# A helical minibinder against a thioesterase domain: design review

The starting design is an 86-residue minibinder that lays two helices across a surface made mostly of loops. Its target is a thioesterase domain-containing protein from Actinomycetota, and the sequence shown may be one domain of that protein. All structures and effects on binding described here are computed rather than measured.

Target sequence: MENGVDDPDYGEFPLKAFLGLEIEDGDPGQAEAWLDVGVDHLNPNDVVHGGVVFTLADTAMGRATMSVLEEGLFCASIEVSVRFLRAVPAGRLRARVQVLHAGRRIVHLEGRVFIDSEEKPVAAVSGSFAVLGG

Starting design: GPGGYSPEEYRRRLAEANELLAELRAEAKAALKAAGFDEDEQDEIIWLLMIPAARTMLEDLLAGIPQSDDPVIRFRARLKERIEIR

Co-folded model of the target and the binder:
Amino acid sequence: MENGVDDPDYGEFPLKAFLGLEIEDGDPGQAEAWLDVGVDHLNPNDVVHGGVVFTLADTAMGRATMSVLEEGLFCASIEVSVRFLRAVPAGRLRARVQVLHAGRRIVHLEGRVFIDSEEKPVAAVSGSFAVLGG
Amino acid sequence: GPGGYSPEEYRRRLAEANELLAELRAEAKAALKAAGFDEDEQDEIIWLLMIPAARTMLEDLLAGIPQSDDPVIRFRARLKERIEIR
């Protein structure tokens, strides 16, 4: 059929559970991931660790990529870039991402990370993912 | 951990705590705006006030300690103090 998102266990991994991360599918090429900020997400300055923001964005981008791949194919990140715009001390943190261009070998994506109740993003993100298994 | 909430109860309470923190942020932003602070000043002050409130509430929640009003009271007192200094 179309992609790996049909696998009921796809997208489950121990780090997802540890972070309390949830994934929401959108239209093909779109995905969101979110979490509620808790103590285990904070850096030594008591704001959300950059690595948490990165993982949220990477996970959403991987899911969006999988949503446009043919059945049997999978993906791996090549580059995920995060520009941190605002510190996050608390809130529901959400990455919203979309595919910009899906080539035969590489999928390009962009997105933003938000605190759900706020209009201004806390990060701007971009990435590229390799298409594998073909 | 020991004495903490179940995973499902923890997640529910975590969402509730973060909603309360979002309400405090919105309250502070409105009060600072009314007092004449620009957006950058608002963001900086809120960031400084939110850190200790969020840390206390979220740490207590992870430990299974019932939420008290103390972090909210302190947040509002510090907000009022910052406005009065202006």

On helix 1 of the binder, Leu14 rests against target Asp36 and Val37, Asn18 hydrogen-bonds to the backbone of target Val37 and Gly91, and Leu21 covers target Ala90. Further along, binder Arg25 forms a salt bridge with target Glu118, close to the like charge of target Arg86.

On helix 2, binder Glu39 and Asp43 pair with target Lys120 and Arg86, respectively. Binder Trp47, Met50 and Ile51 lie over a nonpolar patch made by target Val47, Ala87 and Pro89, and binder Arg55 pairs with target Asp46. Binder Leu58 and Glu59 then meet the target stretch from Val37 to Val39.

## Helix 2 along the target's loops

The L58F variant is predicted to bind better than the starting design. Binder Leu58 touches target Val37 and Gly38, and phenylalanine keeps those contacts while also reaching target Val39 and Ala90. The larger, flat ring probably covers nonpolar surface that leucine leaves open, spanning target segments that are far apart in sequence. L58F is carried forward.

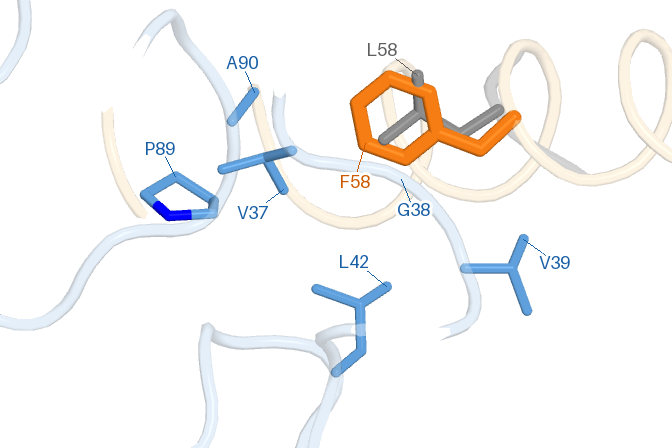
The L58F swap beside target Val37, Gly38, Val39 and Ala90, with the old side chain in gray, the new one in orange and target residues in blue. In every panel, a dashed line is a polar contact in that particular model; some don't hold up in repeat predictions, and the text doesn't count them.

With E39V, the binder is far less likely to bind, by the model, than the best design so far. Binder Glu39 forms a salt bridge with target Lys120, whereas the valine variant cannot be placed reliably on the target. The swap removes a charge and also puts a β-branched residue, a poor helix former, into helix 2. This variant alone cannot separate those effects.

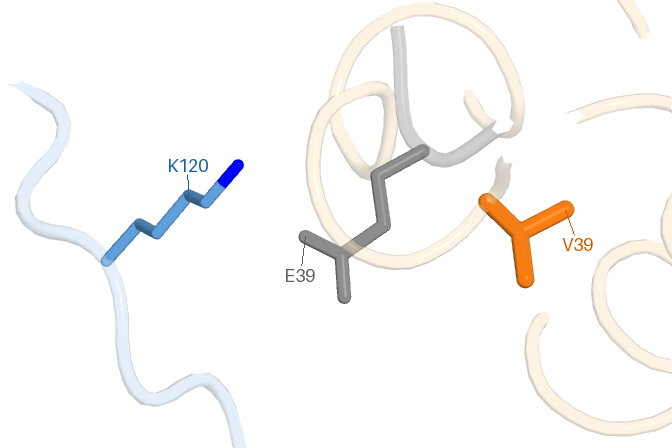
E39V near target Lys120, with the variant laid onto the earlier design's pose.

R55H is predicted to bind far worse. Binder Arg55 lies against target Asp46 and forms a salt bridge with it; with histidine there, no dependable bound arrangement emerges. Histidine is shorter and mostly uncharged at neutral pH, so it probably offers neither the reach nor the charge that suits this acidic loop residue.

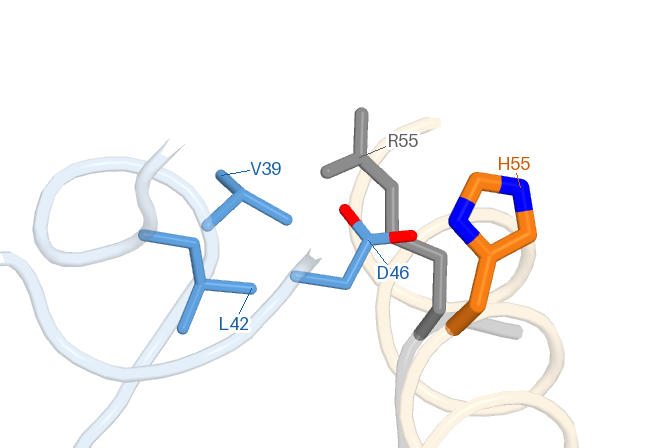
R55H shown with target Val39, Leu42 and Asp46.

The I51K swap leaves predicted binding about the same. Binder Ile51 sits against target Val47, and lysine keeps that contact while adding a hydrogen bond to the backbone of target Asn45. Elsewhere, binder Arg11 comes into contact with target Gly20. The hydrocarbon stem of lysine seems able to stand in for isoleucine, but the added contacts bring no clear benefit, and Ile51 stays.

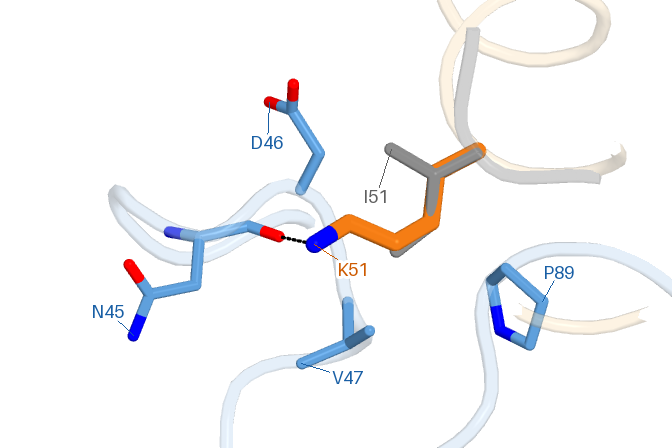
I51K among target Asn45, Asp46, Val47 and Pro89.

## Helix 1 and the patch around target Pro89

By the model, R25Y makes the design much less likely to bind. Binder Arg25, on helix 1, pairs with target Glu118 while sitting near target Arg86. Tyrosine would remove any repulsion between the arginines, yet the variant has no well-defined position on the target. The likely reading is that the salt bridge is worth more than the nearby like charge costs.

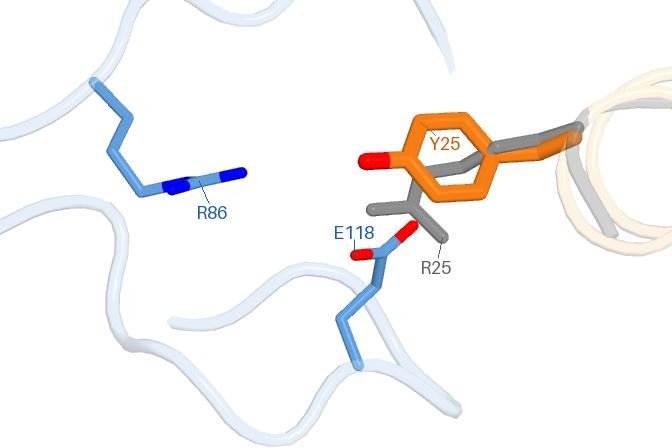
R25Y superimposed on the earlier design's pose, with target Arg86 and Glu118.

L14F is predicted to bind much worse. In the best design so far, binder Leu14 fits against target Asp36, Val37 and Gly38, where a strand runs into a loop. The modelled complex with phenylalanine is too uncertain to give new contacts. A rigid aromatic ring may simply be too large for the place where helix 1 meets this segment.

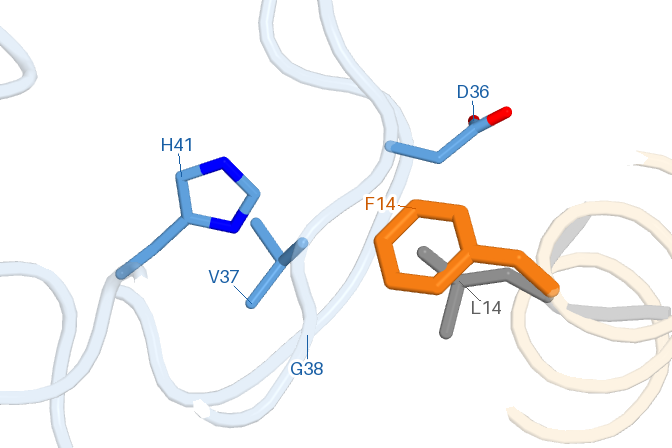
L14F laid onto the earlier design's pose beside target Asp36, Val37, Gly38 and His41.

The W47L variant is more likely to bind, by the model. On helix 2, binder Trp47 contacts target Val47, Ala87 and Pro89; leucine keeps Ala87 and Pro89 but no longer reaches Val47. The contacts alone do not explain the gain, though a smaller side chain with a strong preference for helices may settle more easily on this patch. W47L joins L58F in the best design so far.

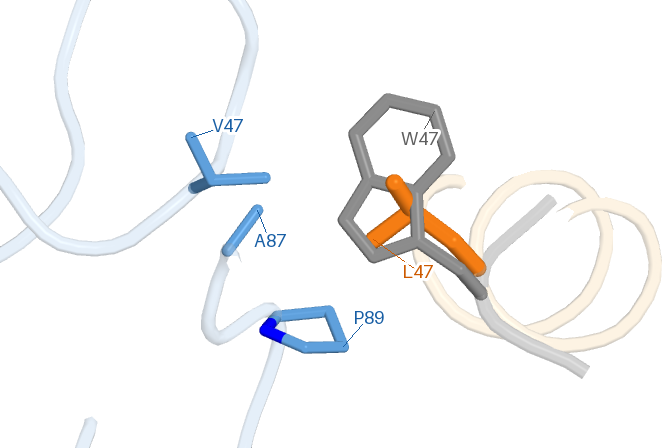
The binder's W47L swap against target Val47, Ala87 and Pro89.

## Around the target's acidic residues

Predicted binding is far worse with R11N. In the best design so far, binder Arg11 on helix 1 lies against target Glu22 and forms a salt bridge with it. The asparagine variant finds no convincing placement. A short, neutral amide cannot reproduce that ion pair, and its weaker preference for helices may add to the loss.

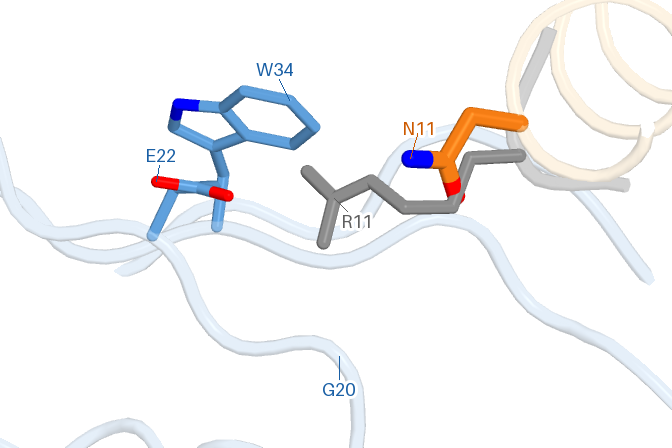
R11N with target Gly20, Glu22 and Trp34, overlaid on the earlier design's pose.

R55M leaves the design far less likely to bind, by the model. Methionine retains much of the length of binder Arg55 but cannot form its salt bridge with target Asp46, and the variant's position on the target is uncertain. Taken with the histidine result, this suggests that the positive charge matters here and that bulk alone does not replace it.

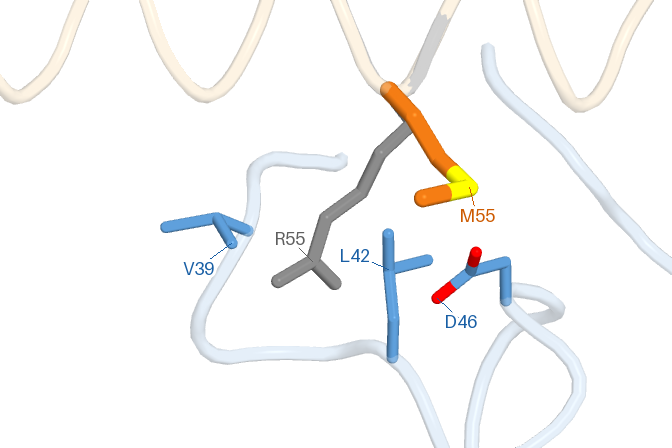
R55M placed on the earlier design's pose, near target Val39, Leu42 and Asp46.

The I51N variant is predicted to bind far worse. Binder Ile51 rests on target Val47, and no reliable complex is modelled once asparagine takes its place. Since lysine is tolerated here, a polar group as such is unlikely to be the problem. More plausibly, the position needs enough hydrocarbon to cover the target valine, which isoleucine and lysine supply and asparagine does not.

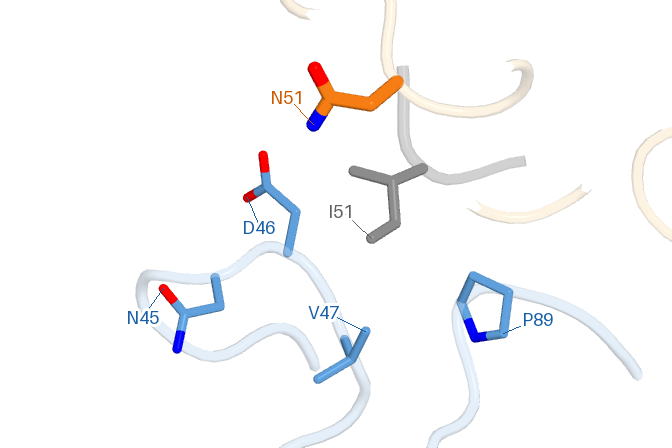
I51N laid onto the earlier design's pose, with target Asn45, Asp46, Val47 and Pro89.

With R25E, binding becomes much less likely, by the model. The swap replaces the salt bridge between binder Arg25 and target Glu118 with a potential meeting of negative charges, and the variant has no trustworthy bound pose. Target Arg86 could in principle partner a glutamate, but nothing suggests that it compensates. Both swaps at this position point to Glu118 as the partner that counts.

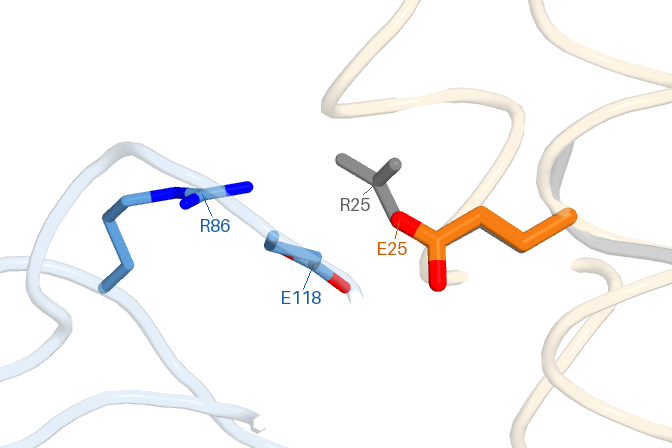
R25E near target Arg86 and Glu118, superimposed on the earlier design's pose.

## The target segment from Asp36 to Asp40

E59G is predicted to bind about as well as the best design so far. Binder Glu59 only grazes target Val39, and the same is true of glycine. The neighbouring binder Phe58 loses its own contact with Val39, at no evident cost. The glutamate side chain appears to contribute little to the interface, and the swap is not kept.

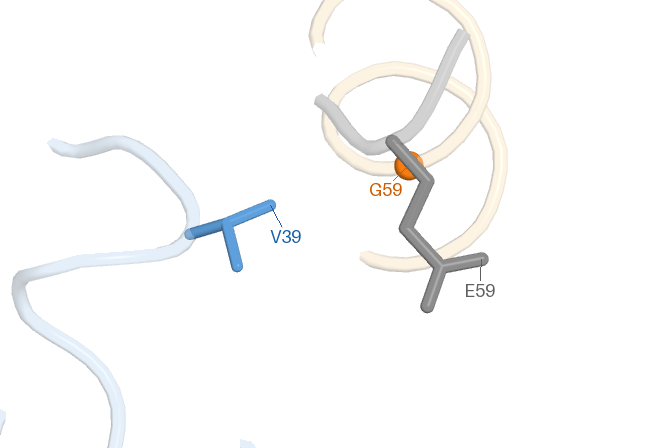
E59G next to target Val39.

The L62K swap makes the design more likely to bind, by the model. Binder Leu62, on helix 2, leans on target Val39. Lysine preserves that contact and adds a salt bridge with target Asp40, in the same helical stretch. It seems well suited to a nonpolar residue beside an acidic one, since its stem can rest on the valine while its amino group reaches the aspartate. L62K is carried forward with W47L and L58F.

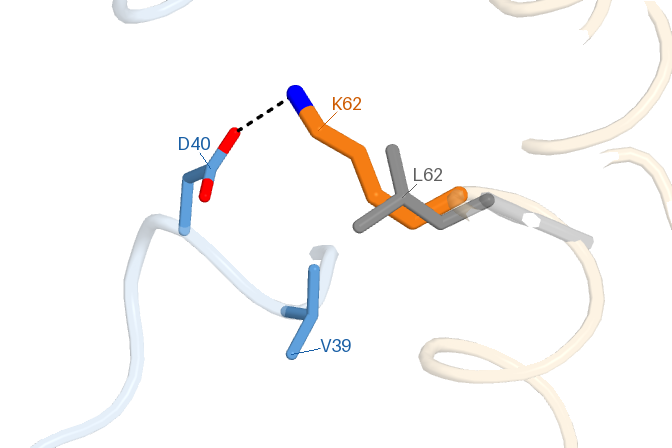
L62K beside target Val39 and Asp40.

L14Y is predicted to bind far worse. Where binder Leu14 contacts target Asp36, Val37 and Gly38, tyrosine retains only Gly38. The larger side chain thus touches less of this segment, which suggests that its ring cannot occupy the space leucine fills.

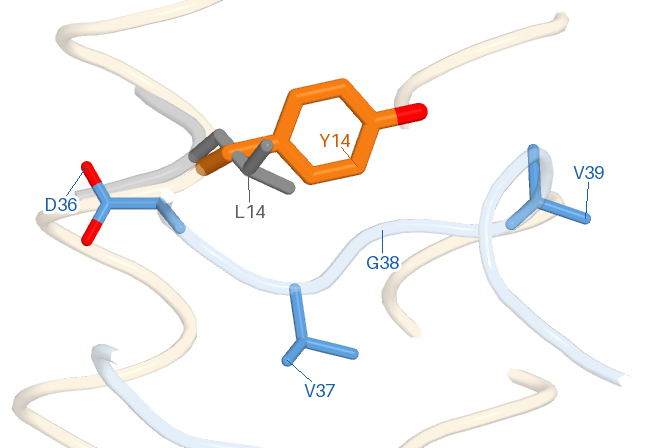
L14Y along target Asp36, Val37, Gly38 and Val39.

## The target's Ser117 to Lys120 loop and the surface around Val39

A22G makes no appreciable difference to predicted binding. Binder Ala22, on helix 1, brushes target Ser117, while glycine has no consistent contact with the target. The methyl group seems to be marginal to the interface. Removing it gains nothing, and Ala22 remains.

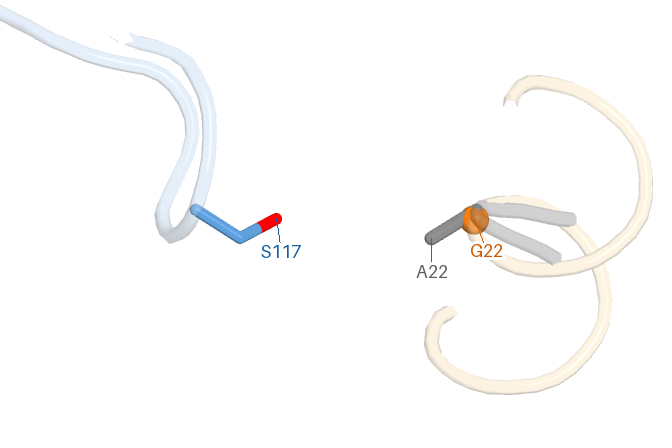
A22G near target Ser117.

The E59K variant is about as likely to bind, by the model, as the best design so far. Lysine, like the binder's original glutamate, makes only glancing contact with target Val39. With both side-chain removal and charge reversal tolerated, position 59 probably lies at the edge of the interface. The design keeps Glu59.

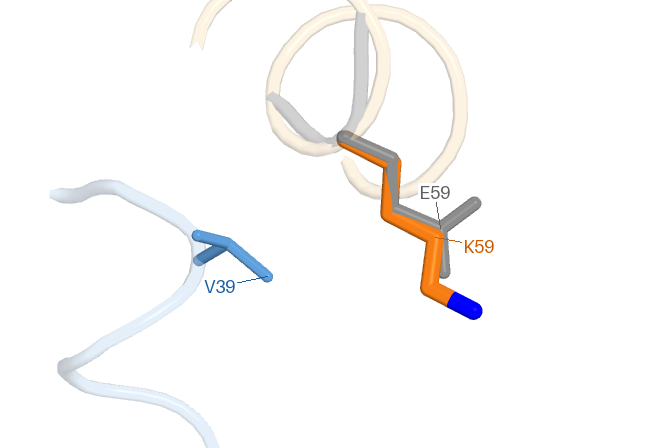
E59K shown with target Val39.

L14F, now made in the design carrying W47L+L58F+L62K, is predicted to bind much worse. Binder Phe14 touches target Gly38 but loses the contacts that leucine makes with target Asp36 and Val37. This matches the tyrosine pattern, so the ring shared by both residues is a likelier cause than the tyrosine hydroxyl.

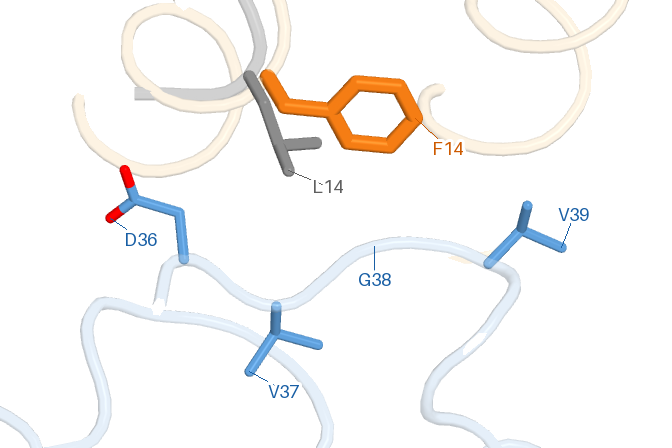
L14F alongside target Asp36, Val37, Gly38 and Val39.

By the model, the F58V variant is far less likely to bind. Binder Phe58 spans target Val37, Gly38, Val39 and Ala90, whereas valine reaches only Gly38 and Val39. Together with the gain from leucine to phenylalanine, this suggests that the site rewards a side chain large enough to bridge target Val37 and Ala90. Valine's poorer fit in a helix may also contribute.

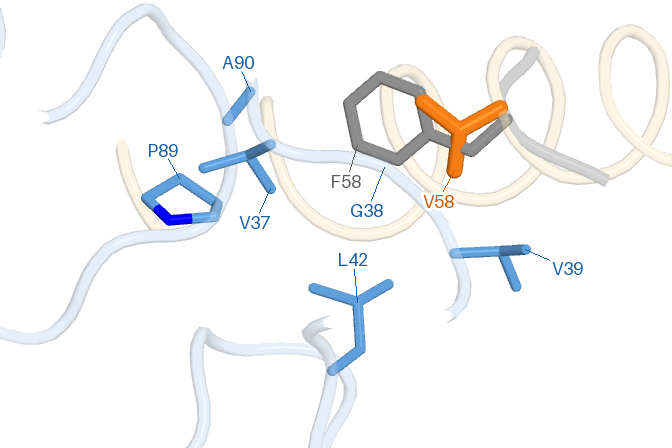
F58V with target Val37, Gly38, Val39 and Ala90.

Predicted binding is essentially unchanged by E39Q. The salt bridge from binder Glu39 to target Lys120 gives way to a faint contact from glutamine, so that ion pair appears dispensable. Loss of charge is therefore unlikely to explain the large drop with E39V, and valine's short, branched, nonpolar side chain is the more plausible cause. Glu39 is retained.

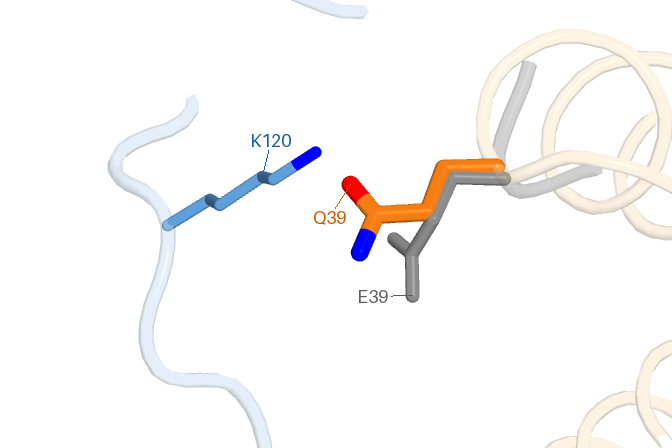
E39Q beside target Lys120.

## The interface as a whole

The best design overall carries W47L+L58F+L62K. It is predicted to bind far better than the starting design, and its interface is modelled with confidence.

Final design: GPGGYSPEEYRRRLAEANELLAELRAEAKAALKAAGFDEDEQDEIILLLMIPAARTMFEDLKAGIPQSDDPVIRFRARLKERIEIR

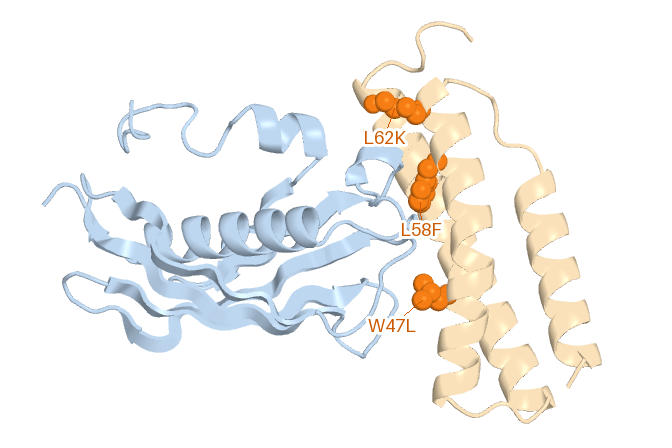
The whole final complex, with the target in pale blue, the binder in pale orange and the side chains changed by W47L+L58F+L62K as orange spheres.

The predictions favor a nonpolar centre with side chains sized to each site. Binder position 58 does best with phenylalanine, which reaches from target Val37, Gly38 and Val39 across to Ala90. Leucine is preferred to an aromatic ring at binder position 14, against target Asp36 to Gly38, and at position 47, against target Ala87 and Pro89. Binder position 51 appears to need a substantial aliphatic portion over target Val47. Binder Asn18 keeps its hydrogen bonds to the target backbone, and binder Leu21 and Met50 stay on target Ala90 and Pro89, although no variant tests these three positions.

Around that centre, the predictions favor long, positively charged side chains facing the target's acidic residues: binder Arg25 for target Glu118, Arg55 for target Asp46 and Lys62 for target Asp40. Binder Arg11 also looks worth keeping, though its pairing with target Glu22 is not among the final design's modelled contacts. There is more freedom at binder positions 22 and 59, and position 39 accepts glutamate or glutamine. The binder changes to avoid, by the model, are aromatic rings at 14, valine at 39 or 58, a short polar residue at 51, and loss of the arginines at 11, 25 and 55.